Engineer: What is the target?

Analyst: It is a protein from Candidatus Levybacteria, annotated as containing a type I restriction enzyme R protein N-terminal domain. The site spans hydrophobic strand residues and neighbouring helices rich in lysine and arginine. Every structure and outcome here is computed, so nothing said about binding is a measurement.

Engineer: The target sequence is: MTSREITREGPTDITDIQGIAEQQFFLLLKAKLPQRTTVDYESQIFRSSNGGGRIEATVPDFIITKPNGVKIAIEITTENQNGTDPKEKQKRVMRTVAPELRYVVLYRENLMAIQRRHPEFNFFNGKKIKK

The starting binder, a nanobody, is: QVQLQESGGGLVQPGGSLRLSCAASGRIYDDDIVSWFRQAPGKEREFVAVAIWILGLTFYADSVQGRFTVSRDDAKNTVYLQMNSLKPEDTAVYYCAIQKNGVGAPSSTYWGQGTQVTVSS

Co-folded model of the target and the binder:
């Protein structure tokens, strides 16, 4: 059993983004993306049954739509990718529910590399932007 | 498992150019994240470049911005680092790394064994 469901519509308001790293990444995407790319925060939920019949679900941090209509799901985390991948469940759900949708996970090392070049984005010690 | 092998290193005079190659034993997909790192003797490994192909974004260390370019050739399953205007401080062993998300290989970051670049007058 699989499903996809829109959970949020309309332009993303940065103050609705719950995590500091996610807010900073949203700012980076808005600053760096090509024209007419859209960035939707937590806009769809993906659900599948696992081998035991239990429903697993994930909501990617962002779904990006390129001007040509191609969609990319982005997940970011401030955790490292190590022997136990903290995003393995999310990857499994996405592979099962939406194998045609590109799904990219950025880990702590990726965010650190970006921040080193672009220190205006503070993924780890920034202030949360509130309404 | 993905095995990576860097090549194209060597000795070059300041101001010269080299193109490093990173050949992968498995398919490299758009949603894989490719990075280049370098390590000089006695120093920690430092970031050089990261390519997030699927977003059309690349980021470079300040020390190489404008001089280095990441690219790829899908037909050859190879990633490149074009290094122009080389300086003695670019001397290091260069490593490529590919972060896989579970397609074609288990989810992990895979590293090459490195290729030496020496910039000397």
């Amino acid at each position: 059993m699989t499903s996809r469901e829109i959970t949020r519509e309309g332009p993303t308001d940065i103050t609705d983004i719950q995590g500091i790293a996610e807010q900073q990444f949203f700012l980076l995407l808005k600053a760096k993306l090509p024209q007419r790319t859209t960035v939707d925060y937590e806009s769809q939920i993906f659900r599948s049954s696992n081998g035991g019949g239990r429903i697993e679900a994930t909501v990617p941090d962002f779904i990006i739509t390129k001007p040509n209509g191609v969609k990319i799901a982005i997940e970011i985390t401030t955790e490292n990718q190590n022997g136990t991948d903290p995003k393995e469940k999310q990857k499994r759900v996405m592979r099962t529910v939406a194998p045609e949708l590109r799904y990219v996970v950025l880990y702590r090392e990726n965010l650190m590399a970006i921040q080193r070049r672009h220190p205006e984005f503070n993924f780890f010690n920034g202030k949360k932007i509130k309404k | 498992q993905v095995q990576l092998q860097e090549s194209g290193g060597g000795l070059v005079q300041p101001g010269g150019s080299l193109r490093l190659s990173c050949a992968a034993s498995g398919r490299i997909y758009d949603d894989d994240i490719v990075s280049w790192f370098r390590q000089a003797p006695g120093k920690e490994r430092e970031f050089v470049a990261v390519a997030i192909w699927i977003l059309g974004l690349t980021f470079y260390a300040d020390s190489v911005q404008g001089r280095f370019t990441v690219s790829r050739d899908d037909a050859k399953n190879t990633v490149y680092l074009q290094m122009n205007s080389l300086k003695p401080e670019d001397t290091a062993v260069y490593y490529c790394a590919i972060q896989k998300n579970g397609v074609g290989a288990p989810s992990s970051t895979y590293w090459g064994q490195g290729t030496q670049v020496t910039v000397s007058s």

Numbering runs sequentially along each chain, without an antibody scheme. How do they meet?

Analyst: The binder's CDR2 residues I52, I54 and L55 cover the target's L106, I72, V104 and I74. In CDR1, D30 forms a salt bridge with target R102. CDR3 supplies hydrogen bonds, including those from S107 to target Q81, D85 and K91.

Engineer: What do I54T and L55M do in the first round?

Analyst: They cause a large predicted loss. Originally, I54 rests on target I72, R102 and V104, and L55 on I74; the mutant has no reliable placement. Polar threonine may suit this greasy patch poorly, but either mutation could be responsible.

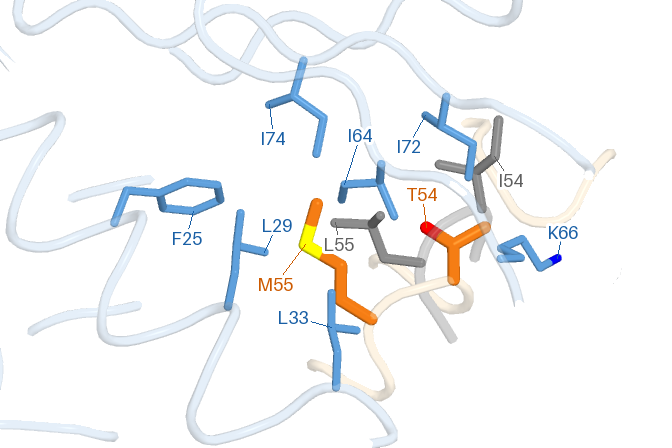
I54T and L55M near target I72 and I74, with old side chains gray, new ones orange and target residues blue. Dashes in these pictures mark polar contacts in a single prediction; a bond that most other predictions lack is treated as absent in the text.

Engineer: And I54F with S108K?

Analyst: The pair underperforms in silico, again without a trustworthy pose. A rigid ring may not fit where I54 sits, though the lysine, replacing a CDR3 serine that grazes target Q81, could also contribute.

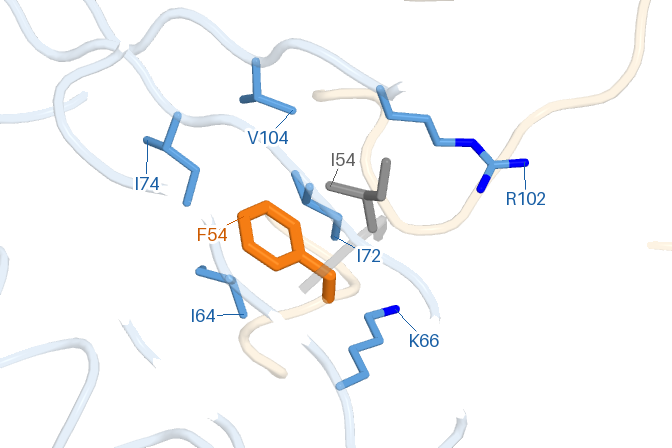
I54F beside target I72, R102 and V104.

Engineer: What about D30Q and N101D?

Analyst: The predicted loss is large, and the binder's position becomes uncertain. Glutamine removes the charge that pairs with target R102. Aspartate lacks the side-chain hydrogen-bond donor of N101, which lies against target K91 and bonds to Y103's backbone. Their effects cannot be separated.

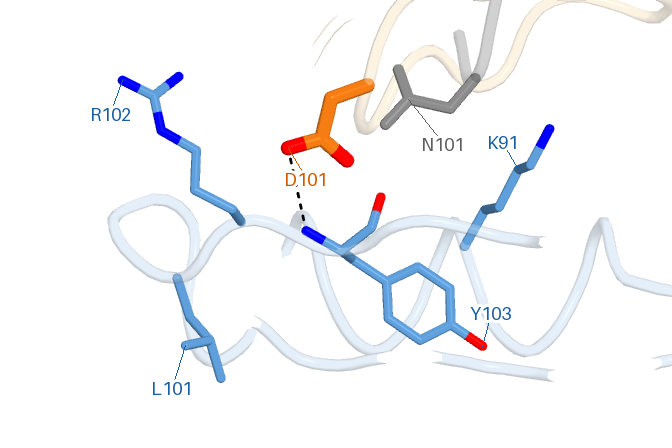
N101D near target K91 and Y103.

Engineer: How does L57E fare, in CDR2?

Analyst: It is level with the parent sequence in silico and is not kept. Leucine only brushes target L28 and K32, while glutamate forms salt bridges with K32 and R117 and a hydrogen bond with H118. However, the pose shifts and binder N101 loses its bond to target Y103's backbone, perhaps cancelling the benefit.

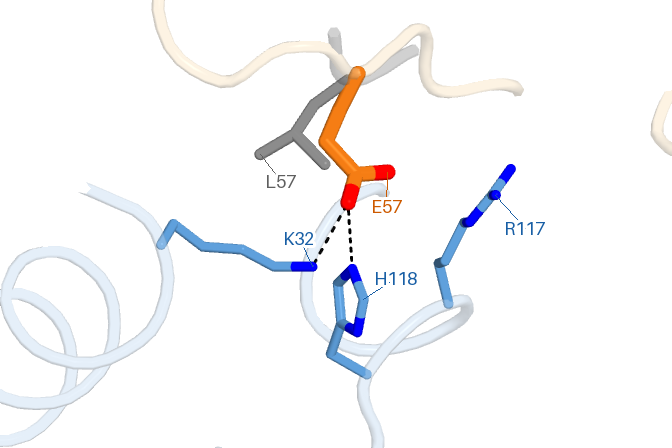
L57E with target K32, R117 and H118, the old binder overlaid on the new pose.

Engineer: What happens with G104R, in CDR3?

Analyst: It brings a predicted gain and joins the parent sequence. Neither residue contacts the target steadily, but binder V103's backbone now bonds to target R95, and binder N101 switches from target Y103's backbone to V105's. Replacing flexible glycine may favor a different loop shape.

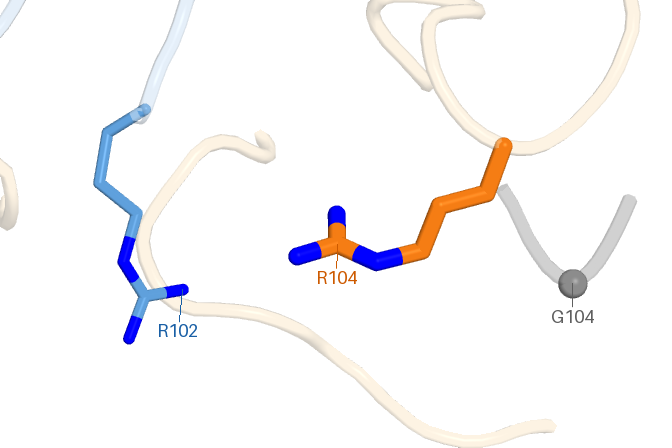
G104R near target R102, the old binder overlaid on the new pose.

Engineer: And L57I with R104T?

Analyst: That combination underperforms the parent sequence in silico. L57 now leans on target K32, which isoleucine hardly reaches. Threonine at 104 has no steady partner either, and binder V103's bond to target R95 disappears. Either change could matter.

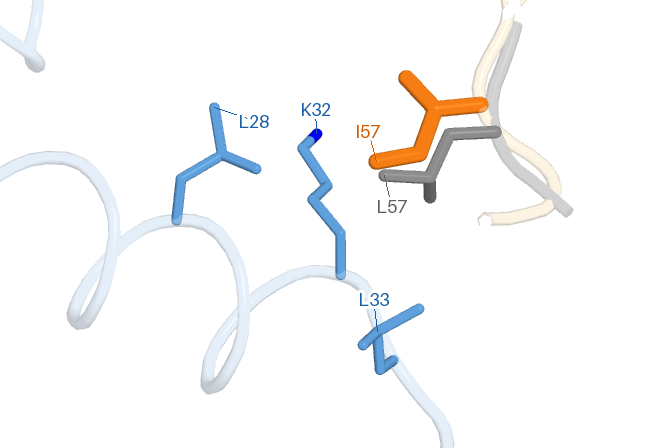
L57I beside target L28, K32 and L33.

Engineer: What does D31E do in CDR1?

Analyst: It gives a large predicted gain and is carried forward. Aspartate only skims target Y103 and V104, whereas glutamate settles against V104, and binder N101 adds a hydrogen bond to target N110. The extra methylene plausibly supplies reach while preserving negative charge.

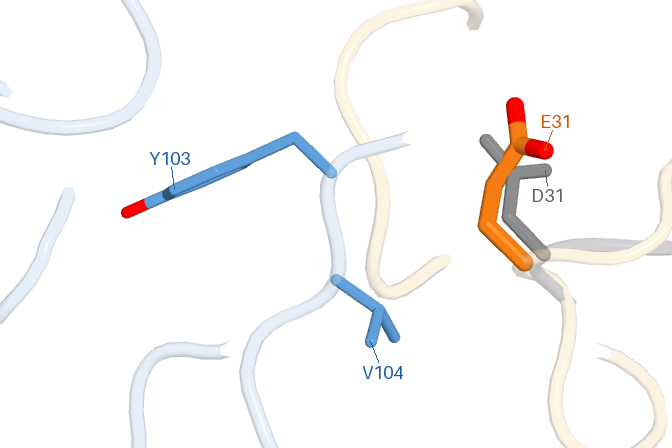
D31E beside target Y103 and V104.

Engineer: How about G102R with S107N?

Analyst: They underperform by a wide margin in silico. Arginine replaces a lightly touching glycine and puts positive charge near the target's own R102. Asparagine gives up serine's hydrogen bonds to target D85 and K91, and binder N101 loses its backbone pairing with target V105. Both mutations are plausible causes.

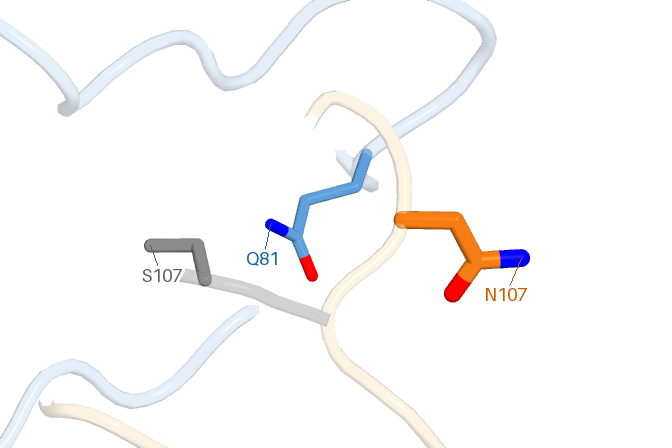
S107N near target Q81, the old binder overlaid on the new pose.

Engineer: What about S108G?

Analyst: The prediction is essentially unchanged, so the parent sequence stays. Serine has no steady contact here and glycine merely grazes target Q81, suggesting that this side chain contributes little.

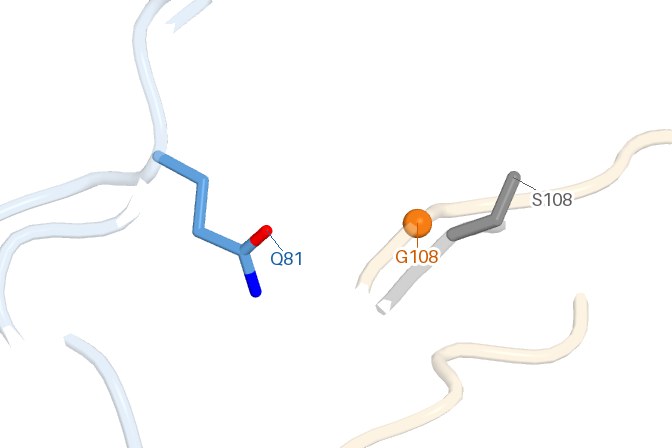
S108G near target Q81.

Engineer: And S107N alone?

Analyst: It produces a large predicted loss. Asparagine rests against target D85 but loses serine's hydrogen bonds to D85 and K91. Both residues are polar, so the short hydroxyl's geometry probably matters. This mutation could account for the earlier pair's loss, although that does not clear G102R.

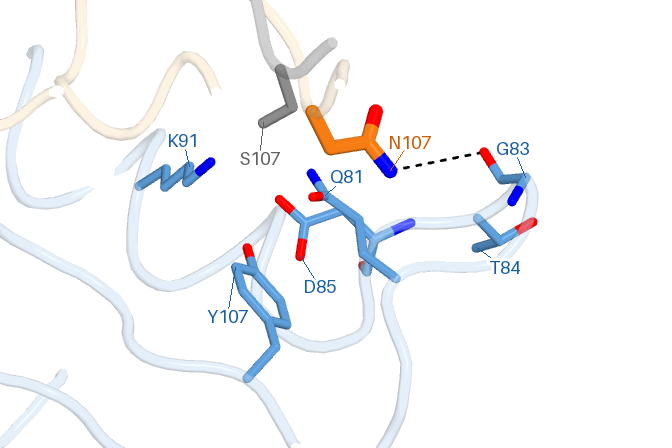
S107N among target Q81, D85 and K91.

Engineer: What does L57T do?

Analyst: It underperforms heavily in silico. Leucine's packing on target K32 and L33 gives way to a hydrogen bond with R117. The pose shifts, separating binder I33 from target L106 and binder L55 from target I74. Binder E31 gains a salt bridge with target R102, but the new polar contacts apparently cannot repay the lost packing.

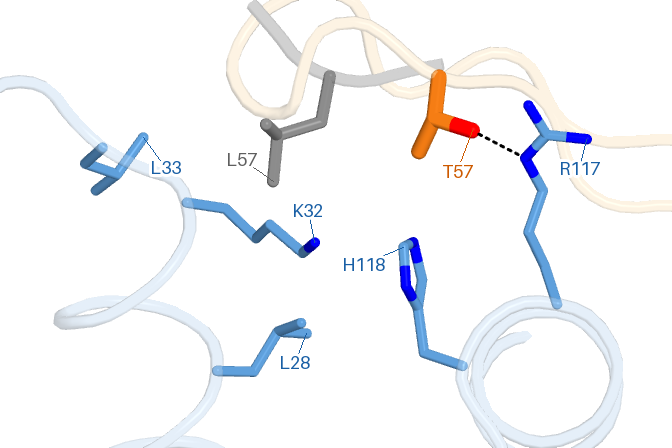
L57T with target K32, L33 and R117.

Engineer: How do W53L and I54L fare?

Analyst: Together they outperform the parent sequence in silico, and both are kept. Position 53 has no steady target contact before or after. L54 retains isoleucine's packing on target I72, R102 and V104 and its backbone bond to K66. The contacts do not explain the gain or show which mutation earns it.

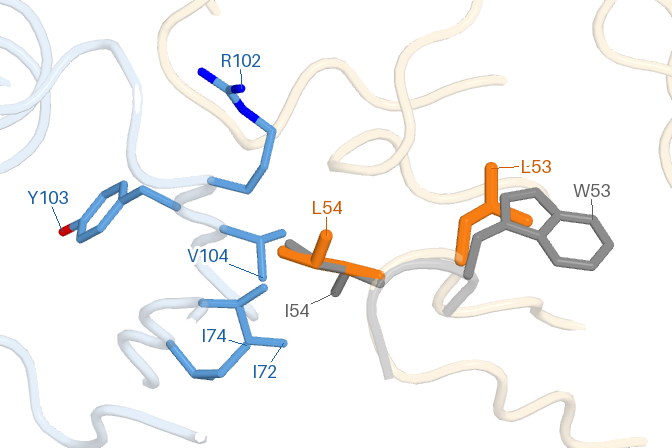
W53L and I54L near target I72, R102 and V104.

Engineer: And T109Y, in CDR3?

Analyst: A large predicted loss follows. Threonine just touches target Q81, tyrosine finds no steady partner, and binder L55 loses contact with target L29. These small changes leave the size of the loss unexplained.

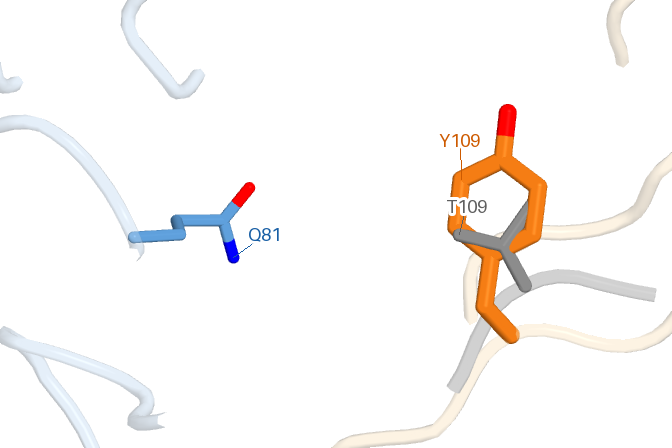
T109Y near target Q81.

Engineer: What about E31L?

Analyst: It falls far below the parent sequence in silico, with no dependable pose. By this round E31 both packs on target V104 and forms a salt bridge with R102. Leucine offers only a hydrophobic surface, so the charge appears important.

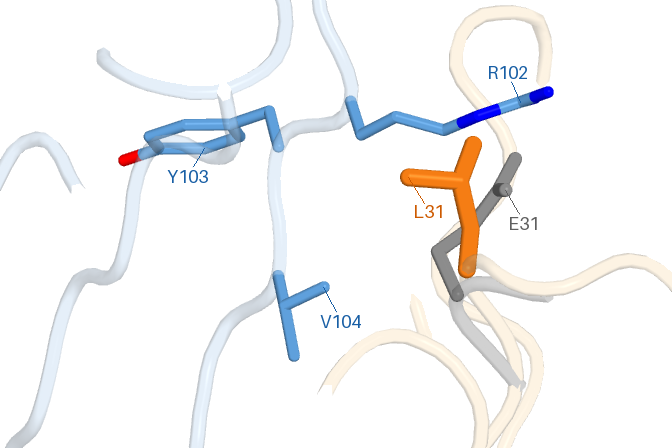
E31L beside target R102, Y103 and V104.

Engineer: How does L54K do?

Analyst: The predicted loss is large, and no convincing complex emerges. Leucine nestles against target I72, R102 and V104. Lysine would bring positive charge into that largely hydrophobic spot, between target K66 and R102, which is probably costly.

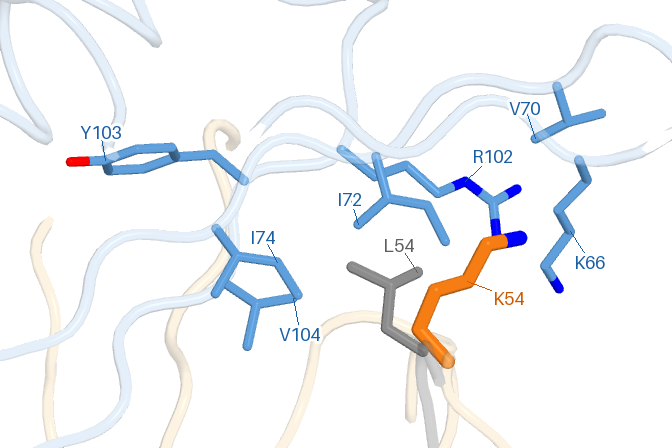
L54K among target K66, I72, R102 and V104.

Engineer: And L54F with K100R?

Analyst: They strongly underperform in silico and leave the pose unresolved. Binder K100 only brushes target K91, whereas L54 is well packed. Both designs with phenylalanine at 54 lose ground, suggesting a poor fit, but neither isolates it.

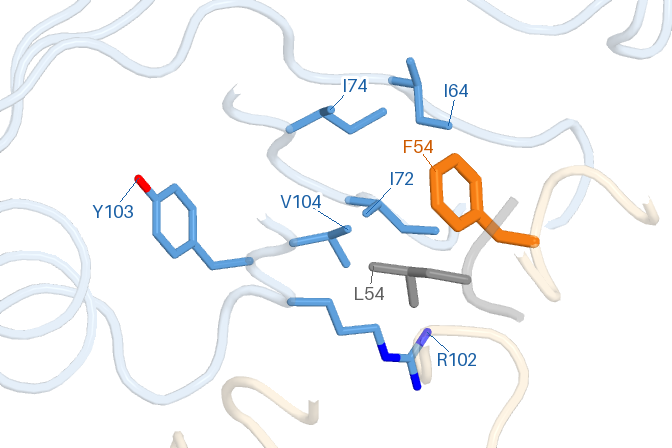
L54F near target I72, R102 and V104.

Engineer: What happens with V103Q, in CDR3?

Analyst: It brings a large predicted loss. Valine packs on target K91, R95 and Y103. Glutamine keeps the contacts with R95 and Y103 and adds a hydrogen bond to target L101's backbone, but loses K91. A compact nonpolar group seems better suited to the hydrocarbon stems of these basic residues.

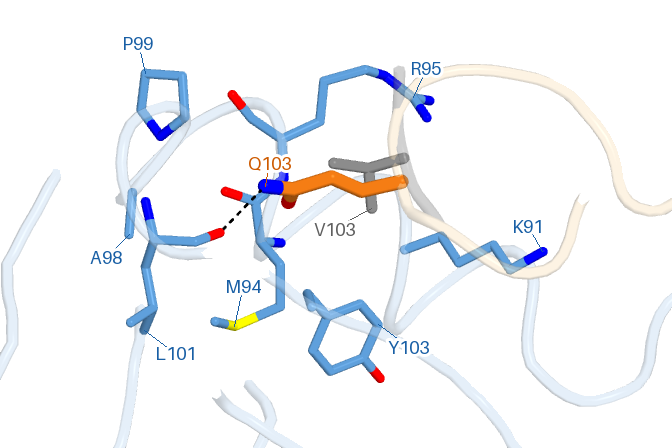
V103Q among target K91, R95, L101 and Y103.

Engineer: And G102Q?

Analyst: It also underperforms substantially in silico. Glycine lies lightly against target K91, Y103 and V104; glutamine makes no steady contact. Binder N101's backbone pairing with target V105 and binder Q99's bond to target E109 vanish, as they do in the G102R double mutant. The loop may need glycine's small size or backbone freedom.

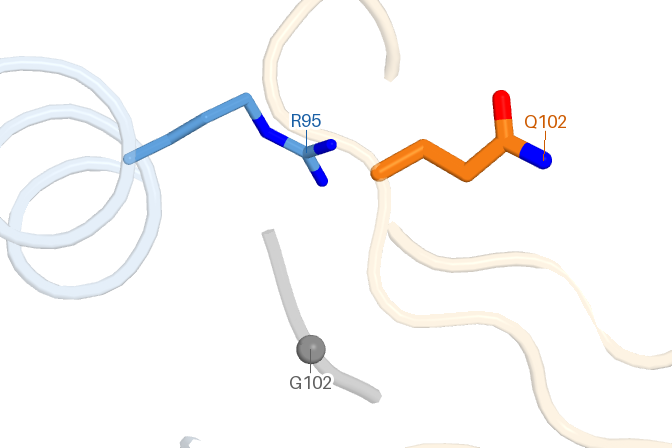
G102Q near target R95, the old binder overlaid on the new pose.

Engineer: Which design is best overall?

Analyst: The one carrying D31E, W53L, I54L and G104R. It far outperforms the start in silico, and its modelled interface is confident. Its sequence is: QVQLQESGGGLVQPGGSLRLSCAASGRIYDEDIVSWFRQAPGKEREFVAVAILLLGLTFYADSVQGRFTVSRDDAKNTVYLQMNSLKPEDTAVYYCAIQKNGVRAPSSTYWGQGTQVTVSS

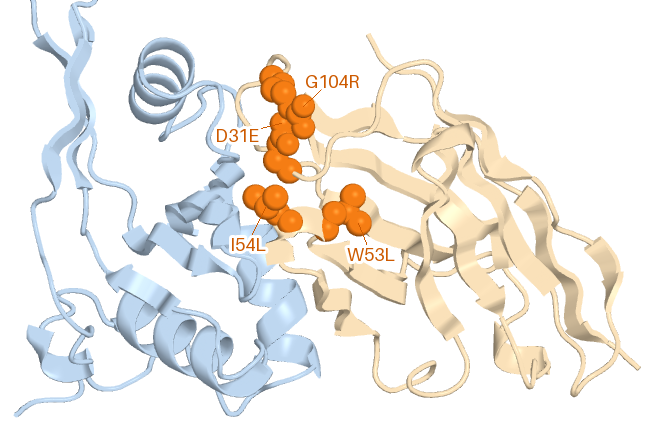
The final complex, with the target pale blue, the binder pale orange and side chains that differ from the start as orange spheres.

Engineer: So what does this target want from a binder?

Analyst: The predictions favor aliphatic CDR2 side chains: I52 on target L106 and I114, L54 on I72 and V104, L55 on L29 and I74, and L57 on K32 and L33. Binder F59 extends that surface to target I114 and H118. At CDR1 position 31, they favor glutamate, which reaches target V104 and pairs with R102.

In CDR3, they favor glycine at 102, valine at 103 against target K91, R95 and Y103, and serine at 107 bonding to target D85 and K91. Binder Q99 bonds to target E109 and N110, and binder N101 to target V105's backbone. Arginine at binder position 104 is preferred to glycine, probably indirectly, since it lies near the like charge of target R102.

They disfavor lysine and probably phenylalanine at binder position 54, threonine at 57, leucine at 31, larger residues at 102 and 107, glutamine at 103 and tyrosine at 109. Above all, avoid trading snug packing for an extra hydrogen bond, an exchange that accompanies large predicted losses at both 57 and 103.